The target is the crossover junction endodeoxyribonuclease RuvC from Thermodesulfobacteriota: MRVLGIDPGSRVTGFGLVEKGDVPLAWGVIRLKEKDLAQRLFRIYSEILAIIKQFEPEVIAFEEVIPETYPRAALKLGQAQGAALLAAAHAKIPVFFYHPLEIKKAITGYGNASKEQLRYMVINILGLEEELPVDASDALSVALYHLQNHKWENVSSS

The starting design is a 79-residue minibinder: HFNTKQIKEEFIKAFREAGFSDEEIKLIFKTLAEQGYPIFGAIKQIDQDPEIEPNMSESMLKEVIEKLIKKAREIIANQ

The two are predicted to dock like this:
Amino acid sequence: MRVLGIDPGSRVTGFGLVEKGDVPLAWGVIRLKEKDLAQRLFRIYSEILAIIKQFEPEVIAFEEVIPETYPRAALKLGQAQGAALLAAAHAKIPVFFYHPLEIKKAITGYGNASKEQLRYMVINILGLEEELPVDASDALSVALYHLQNHKWENVSSS
Amino acid sequence: HFNTKQIKEEFIKAFREAGFSDEEIKLIFKTLAEQGYPIFGAIKQIDQDPEIEPNMSESMLKEVIEKLIKKAREIIANQ
Repeated sequence: MRVLGIDPGSRVTGFGLVEKGDVPLAWGVIRLKEKDLAQRLFRIYSEILAIIKQFEPEVIAFEEVIPETYPRAALKLGQAQGAALLAAAHAKIPVFFYHPLEIKKAITGYGNASKEQLRYMVINILGLEEELPVDASDALSVALYHLQNHKWENVSSS
Repeated sequence: HFNTKQIKEEFIKAFREAGFSDEEIKLIFKTLAEQGYPIFGAIKQIDQDPEIEPNMSESMLKEVIEKLIKKAREIIANQ
């Protein structure tokens, strides 16, 4: 089972591909330098679709976008996630969404952990280097969460 | 694990071992970047401000290289 985690952002998008058994296969960041938002969203779609073609994940996992005190920031995250979601739909890859607090709690042991504490745990679990960018770490964390917490049931036959 | 620069070096090495000339390798990189393989766009332009910074495990890199050699043969055959 190969899971591609995506951390969508209108300026920087992270990706992380993890195989069953906590084996990291690929990870990194995409920098979106276009001035126009529509062009950045098109780039997210195009780059995620290309990543899917190159790495052939079986599942794509996302963090849920939770409305916060800053609704415009949540709106932009939703737009970026929508572009990535369109790429998954184009490629016919099933998608799953997970609550941010549940991901953080599962990985670090508590929901109020800092981003640095989450990154440290991701590095240790996957055996990675301390140079891991935060956006790639966030993407890897949602992929890890999927592999560790998604219930894998066979279709009941009775 | 292999960073972006190391991935480029391994791709060039693998293409040479598969029998492609340096001129053919330049064409392969350009064509794959144009076909929407973003890692090739970043790797081709490593001396510029790269837009994608990938890292790969050794096993993933081997898998990607094997797939890309097949495409490389198609690109050269269509010249």

The binder's strand and flanking loops form backbone hydrogen bonds with target Leu25, Trp27, Val29 and Arg31. Binder helices 3 and 4 cover a neighbouring hydrophobic patch around target Phe55, with salt bridges at the edges. All structures and binding effects here are predicted; none are measured. Every swap is in the binder.

## Position 49

What does lengthening a loop acid, Asp49→Glu, do?

Prediction: It is expected to help. Asp49 only grazes target Lys33, whereas Glu49 forms a salt bridge with it, plausibly through its longer reach. Binder Pro38 also gains contact with target Ile51. This candidate becomes the working design.

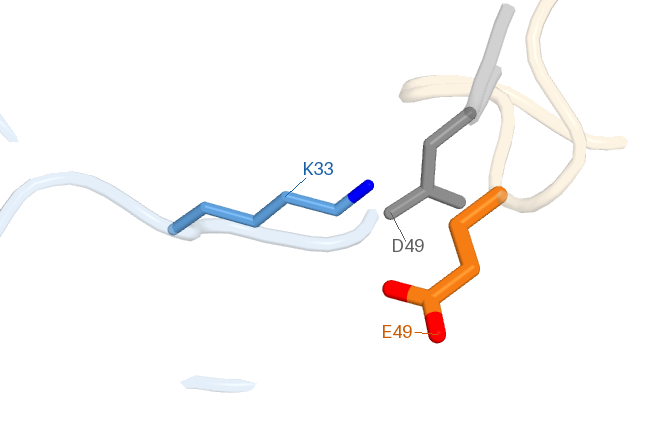
Asp49→Glu beside target Lys33, with the old side chain gray, the new one orange and target residues blue. Throughout, dashed lines are the polar contacts of just the one model drawn; only those that persist from model to model count as bonds in the text.

## Position 56

What does Met56→Gln do in the strand?

Prediction: The swap is predicted to weaken binding greatly. Met56 rests against target Phe55, where a polar amide probably fits poorly. The candidate cannot be placed reliably, so its contacts are unknown. Met56 stays.

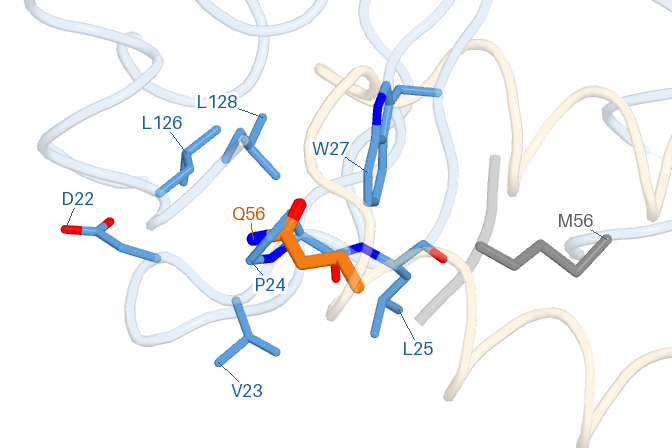
Met56→Gln, laid onto the earlier design's pose, near target Leu25, Trp27 and Leu128.

## Positions 51 and 54

How about Glu51→Asp in the loop with Pro54→Ile in the strand?

Prediction: This pair comes out far ahead in the prediction, and both swaps carry forward. Pro54 scarcely reaches target Phe15, while Ile54 packs against it; isoleucine also generally suits strands better. Asp51 keeps the salt bridge to target Arg43 and adds contact with target Lys33. This comparison alone cannot divide the credit.

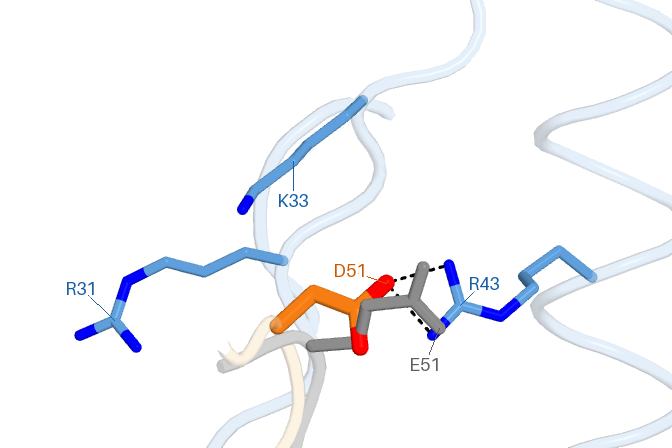
Glu51→Asp with target Arg31, Lys33 and Arg43.

## Positions 49 and 57

What follows from two loop swaps, Glu49→Leu and Ser57→Asn?

Prediction: Modelled binding is about unchanged. In the working design, Glu49 now holds target Lys33 only through a backbone hydrogen bond, which leucine preserves. Asn57 adds a hydrogen bond to the target's Pro24 backbone and touches its Leu25, without net benefit. Neither swap is kept.

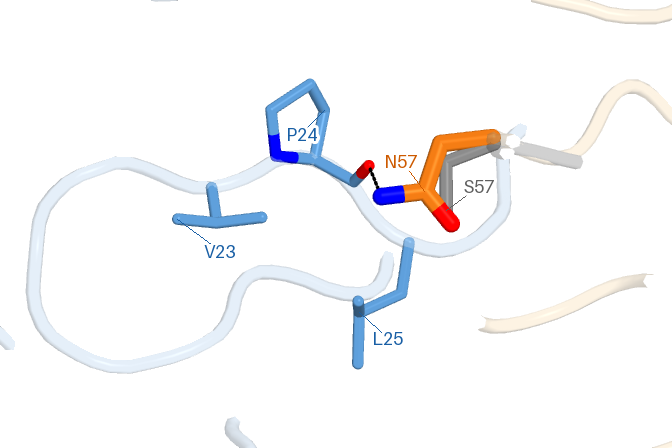
Ser57→Asn with target Val23, Pro24 and Leu25.

## Positions 49 and 51

What if the loop acids trade places, through Glu49→Asp and Asp51→Glu?

Prediction: The candidate is a better predicted binder and becomes the working design. Asp49 adds a salt bridge to target Lys33, so reach alone cannot explain position 49; Glu51 keeps the same partners. Only Ile54 now differs from the start, which credits the net gain so far to that swap.

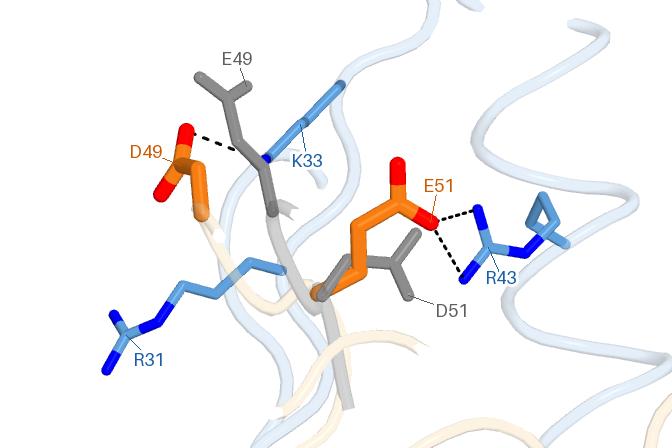
Asp51→Glu and Glu49→Asp with target Arg31, Lys33 and Arg43.

## Positions 38 and 57

How does Pro38→Tyr in helix 3 fare alongside Ser57→Val in the loop?

Prediction: Together they are expected to hurt, and both are dropped. Tyr38 keeps proline's contacts with target Ala50 and Ile51 and adds target Phe15; Val57 adds target Trp27. However, binder Asn55 loses a hydrogen bond to that tryptophan's backbone, suggesting that the extra bulk disturbs the fit.

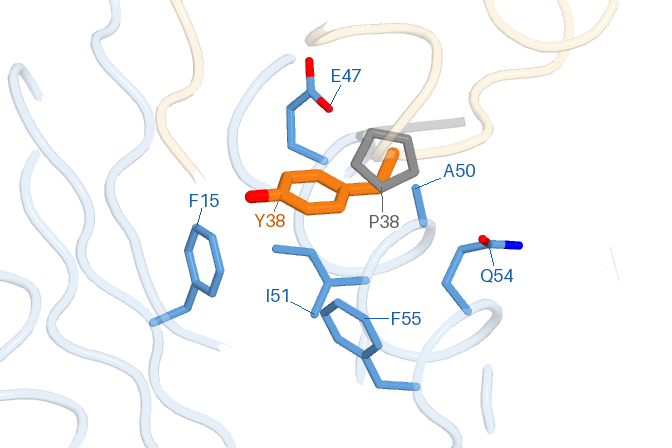
Pro38→Tyr with target Phe15, Ala50 and Ile51.

## Positions 50 and 54

What happens with Pro50→Asp in the loop and Ile54→Phe in the strand?

Prediction: The pair is predicted to weaken binding and is set aside. Position 50 stays at the fringe of the interface. Phe54 touches target Phe55 as well as Phe15, but binder Glu51 loses contact with target Lys33. The ring may be too large, or the loop may miss proline's rigidity.

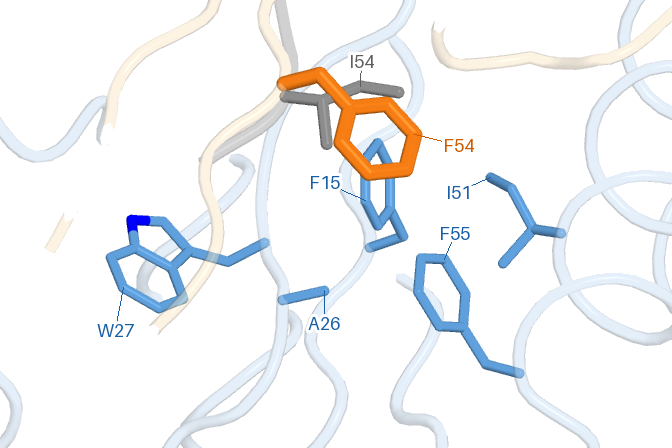
Ile54→Phe with target Phe15, Trp27 and Phe55.

## Positions 49 and 51 again

How does the loop respond to Asp49→Pro with Glu51→Lys?

Prediction: This is a much poorer predicted binder. The salt bridges to target Lys33 and Arg43 both vanish, as does position 49's backbone hydrogen bond. Lys51 still contacts target Arg43, but positive charge probably suits this basic patch poorly. The acids stay.

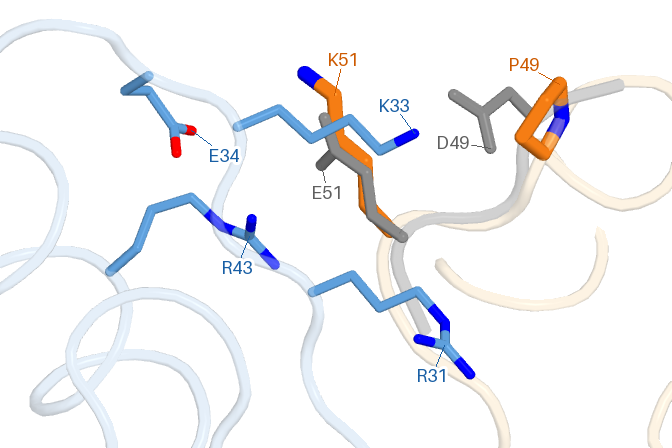
Glu51→Lys and Asp49→Pro with target Arg31, Lys33, Glu34 and Arg43.

## Positions 49 and 54

What comes of Asp49→Asn in the loop and Ile54→Val in the strand?

Prediction: The candidate falls behind in the prediction and is not kept. Neutral Asn49 retains the backbone hydrogen bond to target Lys33 but loses the salt bridge. Val54 still meets target Phe15, with less hydrophobic surface to offer, and binder Ile39 loses contact with target Gln54. Either swap could be responsible.

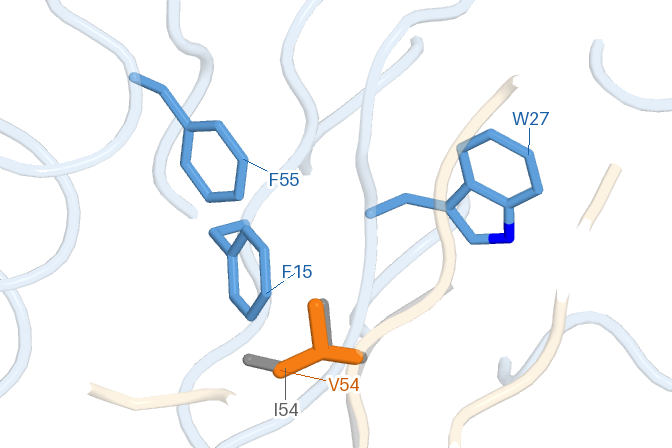
Ile54→Val with target Phe15, Trp27 and Phe55.

## Positions 53 and 56

What about Glu53→Asp and Met56→Leu, both in the strand?

Prediction: Expected binding holds about level, and neither is adopted. Asp53 keeps the salt bridge to target Arg31 but stops packing against target Val29. Leu56 retains target Phe55 and adds target Ala26. Set beside the glutamine result, this suggests that position 56 needs hydrophobic character more than methionine itself.

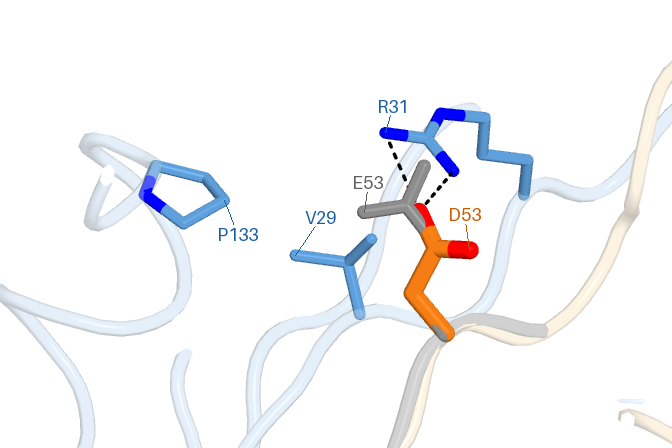
Glu53→Asp with target Val29, Arg31 and Pro133.

## Positions 52 and 63

What do two aromatics bring, Ile52→Phe in the strand and Glu63→Trp in helix 4?

Prediction: They are expected to hurt badly, and neither stays. Ile52 only brushes the target, whereas Phe52 lies against its Phe15, Ile30 and Ile51. Trp63 trades a salt bridge with target Arg2 for contact with target Phe55 and Glu56. Binder Asp49 loses its backbone hydrogen bond, and binder Glu51 nears the like-charged target Glu34. These polar costs may outweigh the added packing.

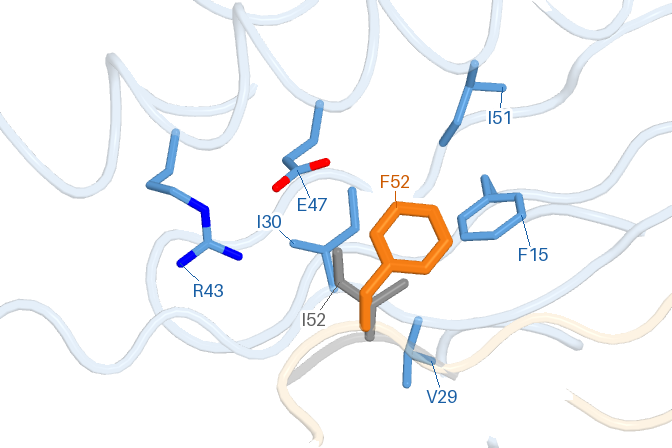
Ile52→Phe with target Phe15, Ile30 and Ile51.

## Positions 51 and 60

Where do Glu51→Met in the loop and Met60→Arg in helix 4 lead?

Prediction: The candidate comes out far behind in the prediction, and both swaps are dropped. Met51 keeps its backbone pairing with target Arg31 but loses the salt bridge to target Arg43. Arg60 still lies against target Leu25 and Phe55 and adds a hydrogen bond to the latter's backbone, yet a charge there is probably costly. Binder Glu63 also loses its salt bridge to target Arg2.

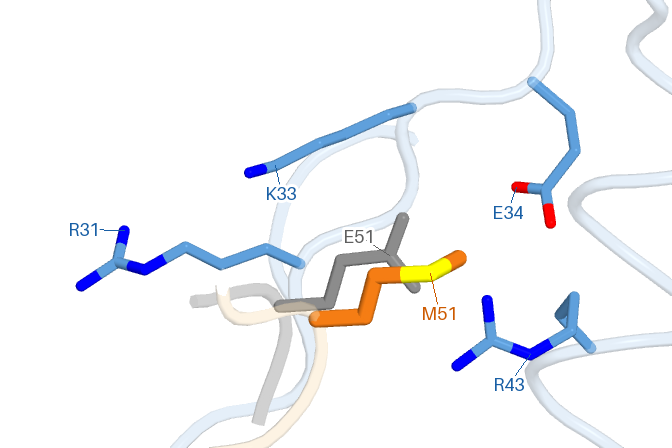
Glu51→Met with target Arg31, Lys33, Glu34 and Arg43.

## Positions 52 and 67

What if Ile52→Phe comes with Lys67→Trp in helix 4?

Prediction: The result is a poorer predicted binder, also set aside. Phe52 makes the same new contacts as before, and binder Glu51 again approaches target Glu34. Trp67 touches target Gln54 but gives up lysine's salt bridge to target Glu56. Both Phe52 candidates sacrifice a salt bridge, so phenylalanine cannot be blamed alone.

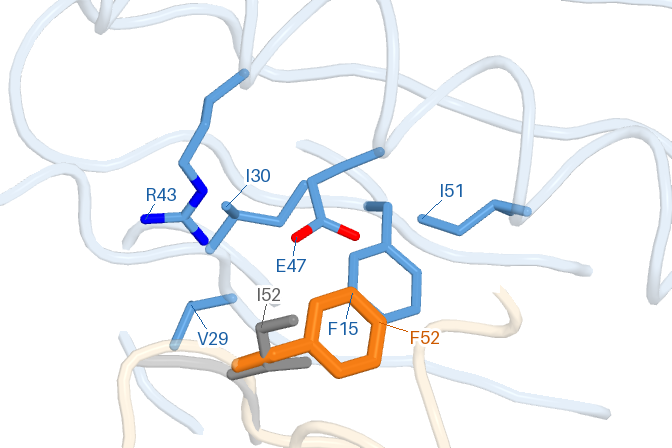
Ile52→Phe with target Phe15, Val29, Ile30 and Ile51.

## Positions 55 and 60

How do Asn55→His in the strand and Met60→Leu in helix 4 fare?

Prediction: They are predicted to weaken binding, and neither is kept. His55 preserves backbone pairing with target Trp27 but lacks asparagine's extra hydrogen bond to it. Leu60 keeps methionine's partners, target Leu25 and Phe55. Binder His1 shifts from target Trp27 to Pro24, and binder Ile54 loses target Phe15, which may contribute to the decline.

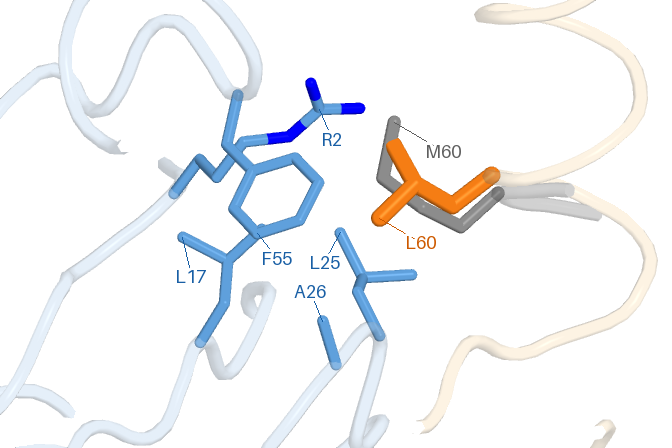
Met60→Leu with target Leu17, Leu25 and Phe55.

## Position 59

What is the effect of Ser59→Glu in helix 4?

Prediction: Computed binding hardly moves, and serine stays. Ser59 only skims target Leu25, while Glu59 sits near the like-charged target Glu19. This peripheral position may be exposed enough for water to soften any repulsion.

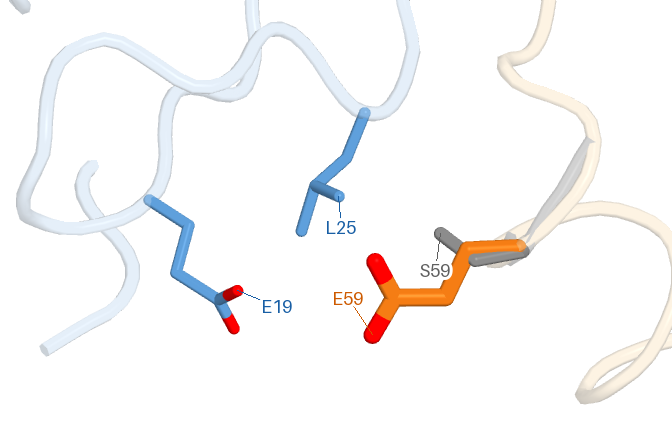
Ser59→Glu with target Glu19 and Leu25.

## Positions 37 and 41

What happens with Tyr37→Asn in a loop and Gly41→Lys in helix 3?

Prediction: The pair is predicted to strengthen binding and joins the working design. Tyr37 only grazes target Gln54, whereas Asn37 hydrogen-bonds to it. Gly41 has no consistent target contact, but Lys41 forms a salt bridge with target Glu47, despite lying near target Arg43. Binder Ile39 also gains contact with target Phe55. Either new polar link could explain the gain.

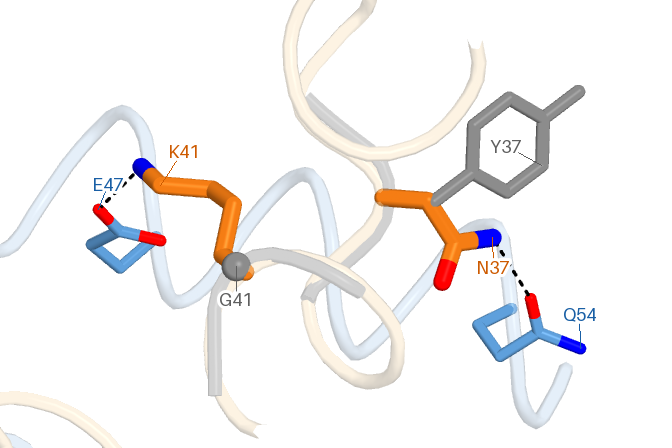
Tyr37→Asn and Gly41→Lys with target Glu47 and Gln54.

## Position 55

How does the strand respond to Asn55→Phe?

Prediction: Expected binding is much the same, so asparagine stays. The new ring keeps contact with target Trp27 and reaches target Glu131 and Pro133, perhaps offsetting the lost side-chain hydrogen bond. Backbone pairing is preserved.

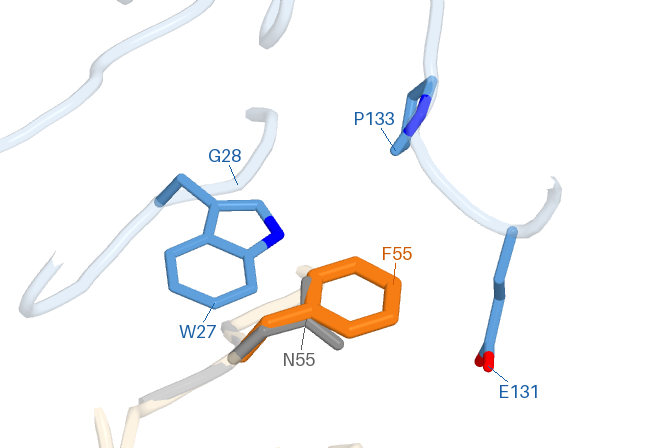
Asn55→Phe with target Trp27, Gly28, Glu131 and Pro133.

## What the predictions favor

The best design combines Tyr37→Asn, Gly41→Lys and Pro54→Ile. It is a far better predicted binder than the start, with a confidently modelled interface.

Its sequence is: HFNTKQIKEEFIKAFREAGFSDEEIKLIFKTLAEQGNPIFKAIKQIDQDPEIEINMSESMLKEVIEKLIKKAREIIANQ

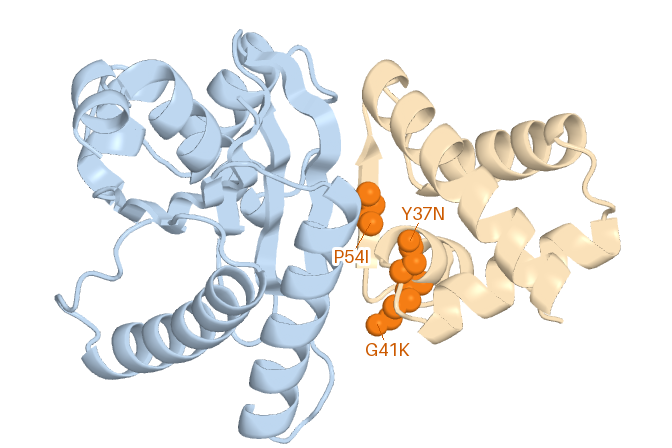
The whole final complex, with the target pale blue, the binder pale orange and side chains that differ from the start as orange spheres.

The predictions favor a binder strand paired along target Leu25 to Arg31, with medium-sized hydrophobic side chains facing the target's aromatics. The clearest cases are isoleucine at binder position 54, against target Phe15, and methionine or perhaps leucine at 56, against target Phe55. Binder Pro38, Ile39, Met60 and Val64 extend that hydrophobic face.

Around it, they favor complementary polar groups: acids at binder positions 49, 51, 53 and 63 for target Lys33, Arg43, Arg31 and Arg2, lysines at 41 and 67 for target Glu47 and Glu56, and asparagine at 37 for target Gln54. Binder positions 55 and 59 each tolerate the one swap tried there alone.

They disfavor proline at 54 and glutamine at 56. Paired swaps, where blame is less certain, also argue against removing the acid at 51, placing a charge at 60, or trading edge salt bridges for bulky aromatics.